The target is Superinfection exclusion protein B, from Morganellaceae: MPNWIEAVIAYLKQNTSLRFNMFWLLSWFALLIFTPIGYIEFINSKLLQWDNPYIVSSLFFVPVSYFISYFVKLFIKLCIDLNRALTQVRLNKKKKNNINNVTDKEASIIAIFAEIGLDSELSFDSMNEKGVIELFNKGIIEPIRGDYINEPNCRYRITRNYLKDIEYALVNNTKIRKAYEEVR

The starting nanobody, numbered sequentially like the target: QVQLVESGGGSVQAGGSLRLSCAASGYTYSIRFIAWFRQAPGKGDERVAVIVPKYGVTNYADSVKGRFTISQDNAKNTVYLQMNSLKPEDTALYYCASKTSNGPPGEYDNWGQGTQVTVSS

Co-folded model of the target and the binder:
């Protein structure tokens, strides 16, 4: 077997996965089954003119089905990436609104976290402190693993995905900044 | 001005318990934070516990979490540090400090003299 044939075969194999190969095979069978006999005979008449026109069309559909499968894969990837981007935009808008709409009590609690340490664990009475419940419902604070929000001494920390937004808000949000200046 | 006086230190065997007191006097309404610090020989200061008197919020260092409890008596303007399951490495000078609304931001502006805690093995 000529060395260039082996090189071509090796090149074609290096960019495939099991899942993609199965979809490619299905696409190839779909082309064979659903293509009308007239087109199969036309392909044979223009290429190799062999006795069995299905052999010629089978060979022709290998690269065609590969490109169809590749473009379907790209389209699906594009749709998934777009949906992730839209979801991220919605989540970021919700985070911004949650911080911009803090009450004075919520701002005071955020200020205590900032003074003691943004990565600290603080115990609160969730049942008696409205600001703690509001921050928990917004997802700005979360209970430490193993603690329950109905307990009078539940420990809380600032949720990791809010840390940067809280650092920014300590300087730029008037209500939070003022609360921090009053506490420190 | 706020004055802080510690008491309750002493010697105890490992596994024992002590309760430290930090009595505050003066403009106690201005107190924002009260913290317990300790200084072991040859080591720097470590903040072991903090309480926010207005909200009853507490925080503990990892080295003492689950063993020490900070609490307050609002009527007496006193903060307590209950130290359980004491270890020899807890041997240090323990002192309290406060942050007040009248002091520099971000700094403890009133310090107690301290009380010695010694834990023998």
């Amino acid at each position: 077997m000529p060395n260039w044939i082996e090189a071509v075969i090796a090149y074609l194999k290096q960019n495939t996965s099991l899942r993609f190969n199965m979809f490619w095979l299905l696409s190839w069978f779909a082309l064979l089954i659903f293509t009308p006999i007239g087109y199969i005979e036309f392909i044979n008449s223009k290429l190799l003119q062999w006795d069995n026109p299905y052999i010629v069309s089978s060979l022709f559909f290998v690269p065609v089905s590969y490109f169809i499968s590749y473009f379907v894969k790209l389209f699906i990837k594009l749709c998934i990436d777009l949906n992730r981007a839209l979801t991220q935009v919605r989540l970021n808008k919700k985070k911004k609104n949650n911080i911009n709409n803090v009450t004075d009590k919520e701002a005071s609690i955020i200020a205590i976290f900032a003074e003691i340490g943004l990565d600290s664990e603080l115990s609160f009475d969730s049942m008696n402190e409205k600001g703690v419940i509001e921050l928990f419902n917004k997802g700005i604070i979360e209970p430490i693993r193993g603690d329950y929000i109905n307990e009078p001494n539940c420990r809380y920390r600032i949720t990791r995905n809010y840390l940067k937004d809280i650092e920014y808000a300590l300087v730029n949000n008037t209500k939070i900044r003022k609360a921090y200046e009053e506490v420190r | 001005q706020v004055q802080l006086v510690e008491s309750g230190g002493g010697s105890v065997q490992a596994g024992g318990s002590l309760r430290l007191s930090c009595a505050a006097s003066g403009y106690t309404y201005s107190i924002r934070f009260i913290a317990w610090f300790r200084q072991a020989p040859g080591k720097g200061d470590e903040r072991v516990a903090v309480i926010v008197p207005k909200y009853g919020v507490t925080n503990y260092a990892d080295s003492v979490k689950g063993r020490f409890t900070i609490s307050q008596d609002n009527a007496k303007n006193t903060v307590y540090l209950q130290m359980n399951s004491l270890k020899p490495e807890d041997t240090a000078l323990y002192y309290c400090a406060s942050k007040t609304s009248n002091g520099p931001p971000g700094e403890y502006d009133n310090w107690g003299q301290g009380t010695q805690v010694t834990v023998s093995s």

All the structures here, and every verdict on whether binding rises, falls or holds, come from computation rather than measurement.

We begin with p.Phe33Ile, in the nanobody's CDR1, where the phenylalanine rests against the target's Glu115, Ile116 and Val183. This substitution is predicted to diminish binding, so the starting design remains our parent sequence, the best so far. The variant cannot be placed reliably, but a smaller, branched side chain probably cannot cover the same surface as the ring.

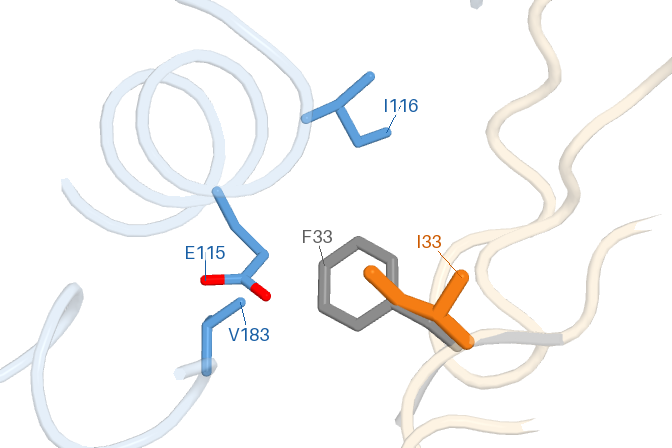
Here is p.Phe33Ile, with the old side chain gray, the new one orange, and target residues Glu115, Ile116 and Val183 blue. Here and below, any dashes link polar atoms that lie close in one sampled model; the description keeps to bonds found in a majority of the models.

Round two is p.Asn59Thr, in CDR2. The asparagine lies against the target's Ile116 and Leu122 and hydrogen-bonds to the backbone of its Glu121. Binding is predicted to diminish, and we keep the asparagine. There is no trustworthy pose to inspect, though threonine may be too short to reach that backbone.

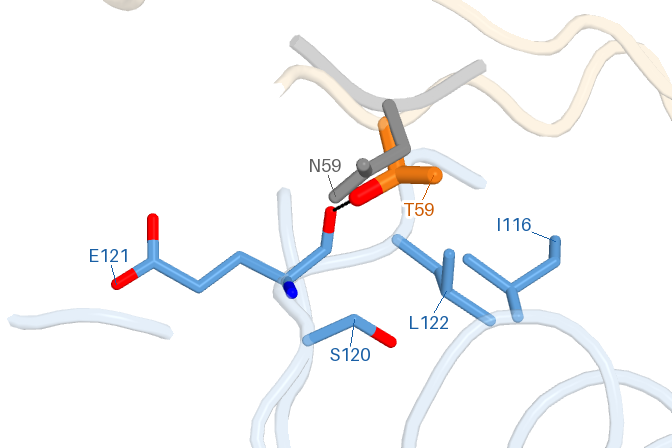
This is p.Asn59Thr beside target residues Ile116, Glu121 and Leu122.

Round three changes both of those contact residues at once, with p.Phe33Tyr/p.Asn59Lys. The pair is predicted to diminish binding sharply and is dropped. Again the pose is uncertain. An added hydroxyl or a long, charged chain might fit poorly near the target's Ile116, but we cannot separate their effects.

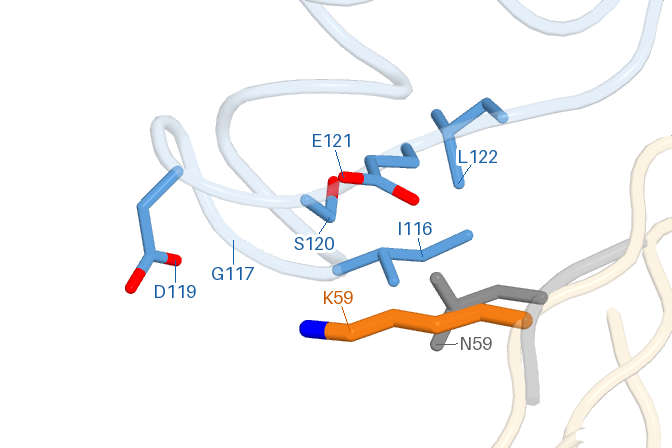
The view shows p.Asn59Lys with target residues Ile116, Asp119, Glu121 and Leu122.

In round four we have p.Val57Ala, at a CDR2 valine that touches the target's Leu122 and Phe124. It is predicted to boost binding and enters the parent sequence. The alanine retains contact with target Phe124. Meanwhile, binder Tyr55 picks up the target's Ile109 and Phe124, and binder Gly106 gains a main-chain hydrogen bond with target Arg184. Less bulk may let the loop settle more comfortably.

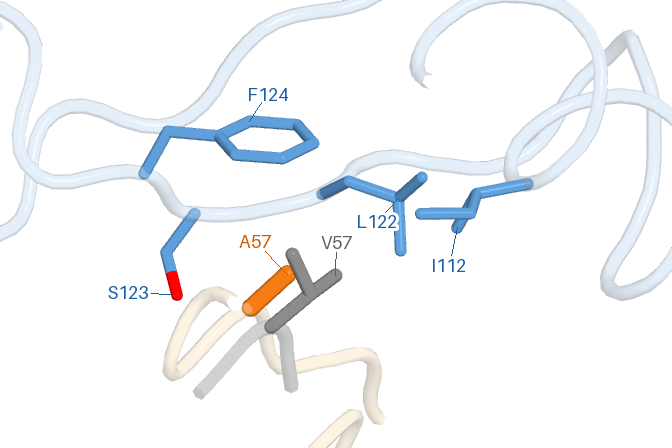
We see p.Val57Ala among target residues Ile112, Leu122 and Phe124.

Round five, p.Gly106Asn, replaces that CDR3 glycine, whose backbone bonds with the backbone of target Arg184. Predicted binding is essentially unchanged, and the parent sequence stands. The asparagine only grazes the target's Glu115 and Arg184, and binder Pro105 loses its contact with that arginine, so the amide seems to add little.

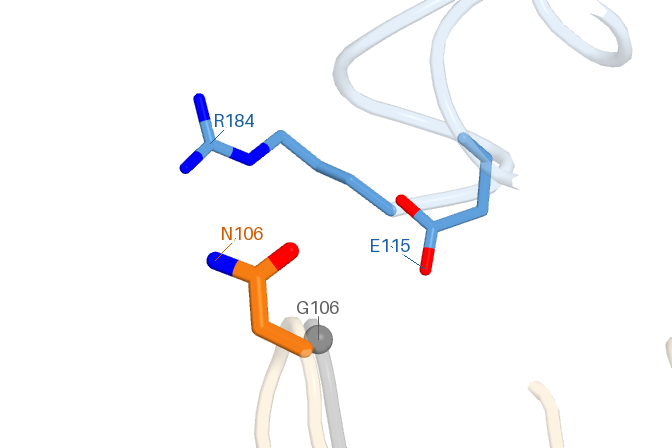
Target residues Glu115 and Arg184 accompany p.Gly106Asn.

Round six is p.Arg32Tyr/p.Tyr55Arg. In CDR1, Arg32 hydrogen-bonds to the backbone of target Glu182. In CDR2, Tyr55 leans on the target's Ile109, Ile112, Phe124 and Glu129. Together the substitutions are predicted to diminish binding greatly, and neither is kept.

The new Tyr32 preserves the backbone bond and touches the target's Glu182 and Val183. The new Arg55 stays on target Ile112, hydrogen-bonds to target Ser108 and forms a salt bridge with target Glu129. However, the rest of the old ring's packing is gone, as is the bond from binder Gly106. Perhaps polar gains cannot repay lost aromatic packing, although either substitution could be responsible.

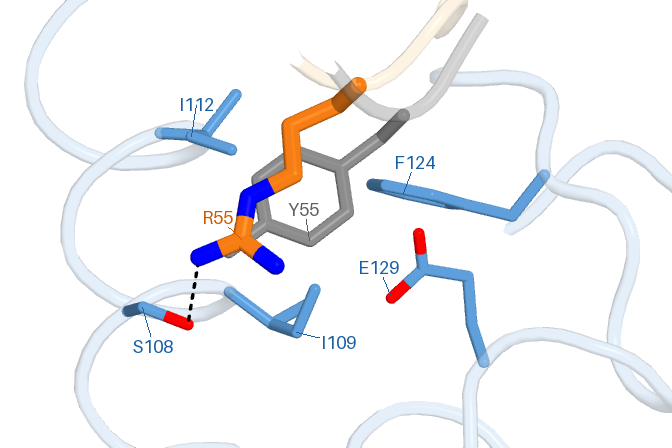
Here p.Tyr55Arg appears with target residues Ser108, Ile109, Ile112, Phe124 and Glu129.

Round seven brings p.Phe33Ser/p.Ala57Thr. The phenylalanine covers the target's Glu115, Ile116 and Val183, and the alanine meets its Phe124. We get a prediction of severely diminished binding, and discard the pair. Without a dependable pose, we can only suspect the loss of the ring, the return of a branched side chain at binder position 57, or both.

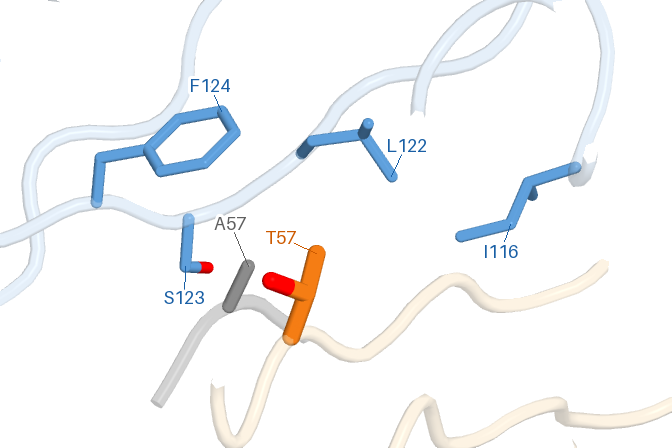
This view places p.Ala57Thr near target residues Ile116, Leu122 and Phe124.

Round eight is p.Thr58Trp, in CDR2, where the threonine hydrogen-bonds to target Ser123 through both backbone and side chain. The substitution is predicted to boost binding, and we carry it forward. Tryptophan keeps the backbone pairing and lies along the target's Ser123, Phe124 and Asp125. Binder Tyr55 trades the target's Ile109 and Phe124 for its Ser108 and Val183, and bonds through its own backbone to target Asn128, while binder Val52 leaves target Ile112. A broad ring over this target strand is plausibly worth more than threonine's hydroxyl.

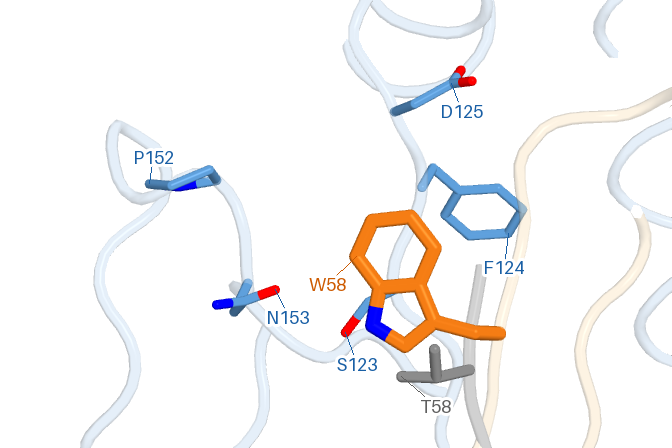
We see p.Thr58Trp with target residues Ser123, Phe124, Asp125, Pro152 and Asn153.

Round nine changes two CDR3 glycines, with p.Gly103Ala/p.Gly106Gln. The first has no stable contact, and the second now merely brushes the target's Glu115 and Arg184. A boost in binding is predicted, so both join the parent sequence.

Binder Ala103 hardly reaches target Arg184. Binder Gln106 hydrogen-bonds to the backbone of target Ala114, and engages target Glu115 through packing and a bond from its own backbone. Binder Ala57 also gains target Ile112, and binder Lys99 settles against the target's Glu115 and Arg184. Glutamine may reach where the shorter asparagine does not, and replacing glycines may steady the loop, but neither substitution is tested alone.

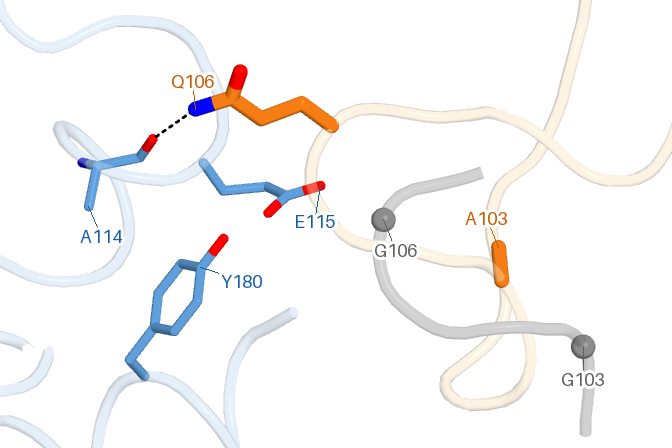
Shown here is p.Gly103Ala/p.Gly106Gln with target residues Ala114, Glu115 and Tyr180.

Round ten takes p.Tyr55Arg by itself. The tyrosine now contacts the target's Ser108, Ile112 and Val183, and its backbone bonds to target Asn128. This is predicted to diminish binding steeply, so tyrosine stays. Arginine holds on to only the target's Ile112 and Asn128. Binder Arg32 and Trp58 gain contacts, but binder Asn59 and Gln106 lose their packing against target Ile116 and Glu115, respectively. A flexible, charged chain seems a poor match for this largely nonpolar patch.

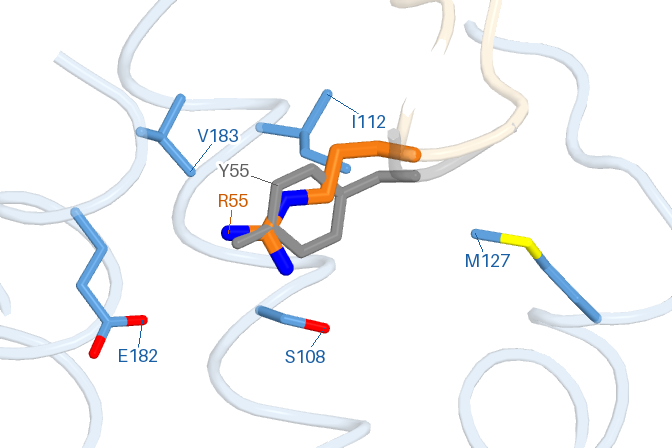
Here is p.Tyr55Arg beside target residues Ser108, Ile112 and Val183.

In round eleven, p.Phe33Leu/p.Asn59Tyr replaces the ring on the target's Glu115, Ile116 and Val183, and the amide by its Ile116, Glu121 and Leu122. Predicted binding diminishes dramatically, and we set both aside. The leucine reaches only target Glu115. The tyrosine meets the target's Ser120 and Leu122, without the bond to its Glu121 backbone, and CDR3 sheds contacts too. Neither new residue holds target Ile116, which may account for much of the damage.

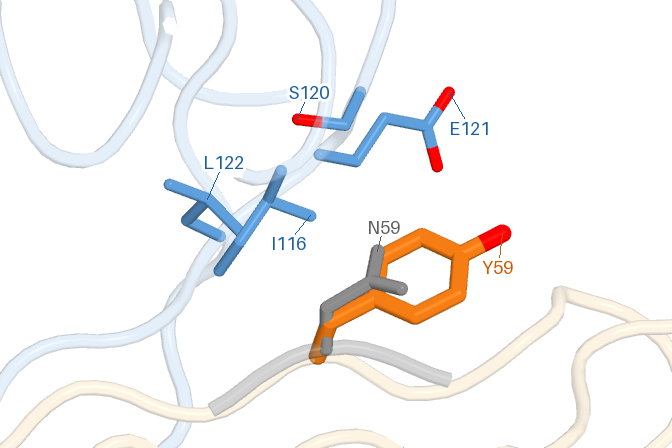
This is p.Asn59Tyr with target residues Ile116, Ser120, Glu121 and Leu122.

Round twelve is p.Lys54Arg, at a CDR2 lysine that skims target Met127. Binding is predicted to stay about level, and the lysine remains. Arginine makes the same glancing contact, so exchanging one positive side chain for another apparently matters little here.

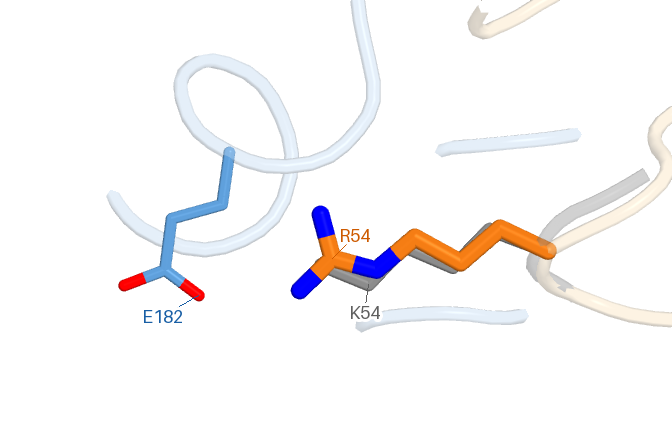
The substitution p.Lys54Arg is drawn with target residue Glu182.

Round thirteen, p.Ser101Pro, alters a CDR3 serine in faint contact with target Arg184. It is predicted to leave binding much as it is, and is not adopted. Proline touches that arginine just as lightly, suggesting that the serine hydroxyl is dispensable.

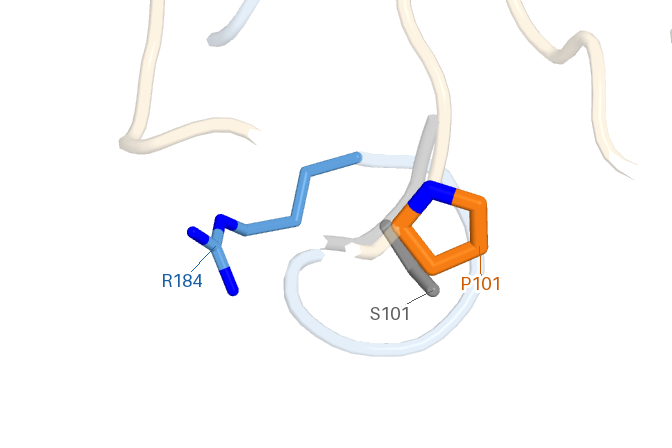
We see p.Ser101Pro next to target residue Arg184.

Round fourteen replaces the same lightly engaged serine, with p.Ser101Asp. This is predicted to diminish binding substantially, and we keep serine. Aspartate finds no lasting partner on the target. Over in CDR2, binder Tyr55 and Gly56 lose their bonds to target Asn128, and the tyrosine leaves target Val183, although binder Arg32, Val52 and Trp58 gain contacts. The negative charge may shift the loop or the docking, but local contacts do not explain so large an effect.

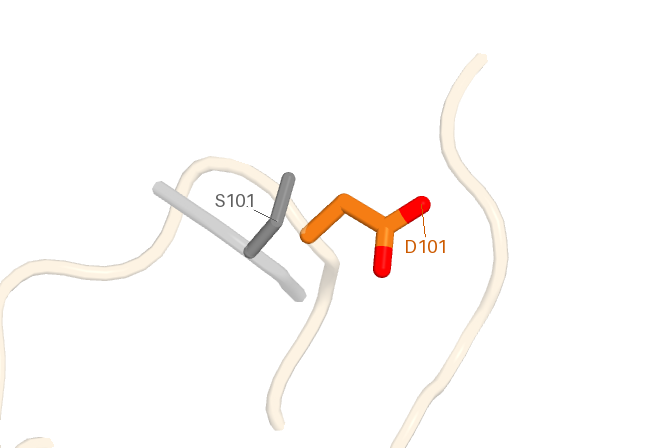
For p.Ser101Asp, the old binder is laid onto the new pose, with no target residue near enough to draw.

Round fifteen is p.Tyr55Arg/p.Asn102Glu. The tyrosine sits on the target's Ser108, Ile112 and Val183, while the CDR3 asparagine has no regular partner. The combination is predicted to diminish binding heavily and is left behind. The glutamate likewise finds no partner, the arginine retains only target Ile112 and the bond to target Asn128, and binder Gln106 loses its bond to target Ala114 and its packing against target Glu115. Given round ten, losing the tyrosine is probably explanation enough.

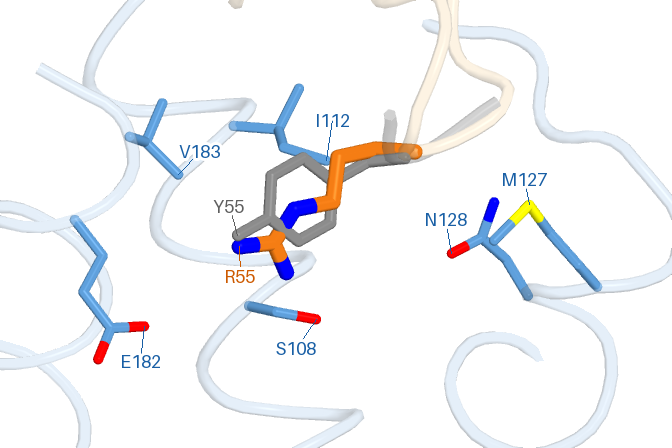
Here p.Tyr55Arg is shown with target residues Ser108, Ile112, Asn128 and Val183.

The best design overall carries p.Val57Ala/p.Thr58Trp/p.Gly103Ala/p.Gly106Gln. Together these are predicted to boost binding greatly over the start, and the interface is modelled with confidence.

Its sequence is: QVQLVESGGGSVQAGGSLRLSCAASGYTYSIRFIAWFRQAPGKGDERVAVIVPKYGAWNYADSVKGRFTISQDNAKNTVYLQMNSLKPEDTALYYCASKTSNAPPQEYDNWGQGTQVTVSS

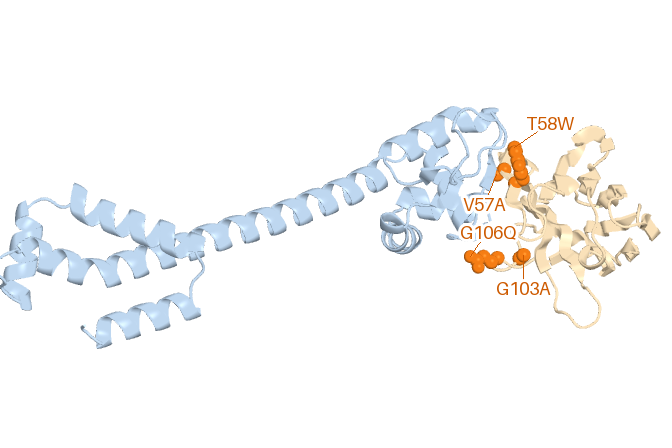
The whole final complex has the target in pale blue and the binder in pale orange, with side chains that differ from the start as orange spheres.

So what does this target want from a binder? The predictions favor aromatic cover for its nonpolar surface: binder Phe33 over target Ile116 and Val183, and binder Tyr55 over target Ile112. Along the target strand from Leu122 to Phe124, they favor a CDR2 with a small alanine at 57, a broad tryptophan at 58 that preserves the backbone pairing, and an asparagine at 59 that reaches the neighbouring target backbone.

Around that core, they favor polar partners. Binder Gln106, in company with Ala103, engages the target's Ala114 and Glu115. Binder Lys99 and Lys65 form salt bridges with target Glu115 and Glu121, respectively, and binder Arg32 and Arg47 bond to the target backbone, though none of these is tested separately.

The binder seems to tolerate arginine at 54 and proline at 101. What the predictions advise against is replacing its Phe33 or Asn59, putting aspartate at 101, or giving up the ring at 55 for arginine, even where a salt bridge is on offer.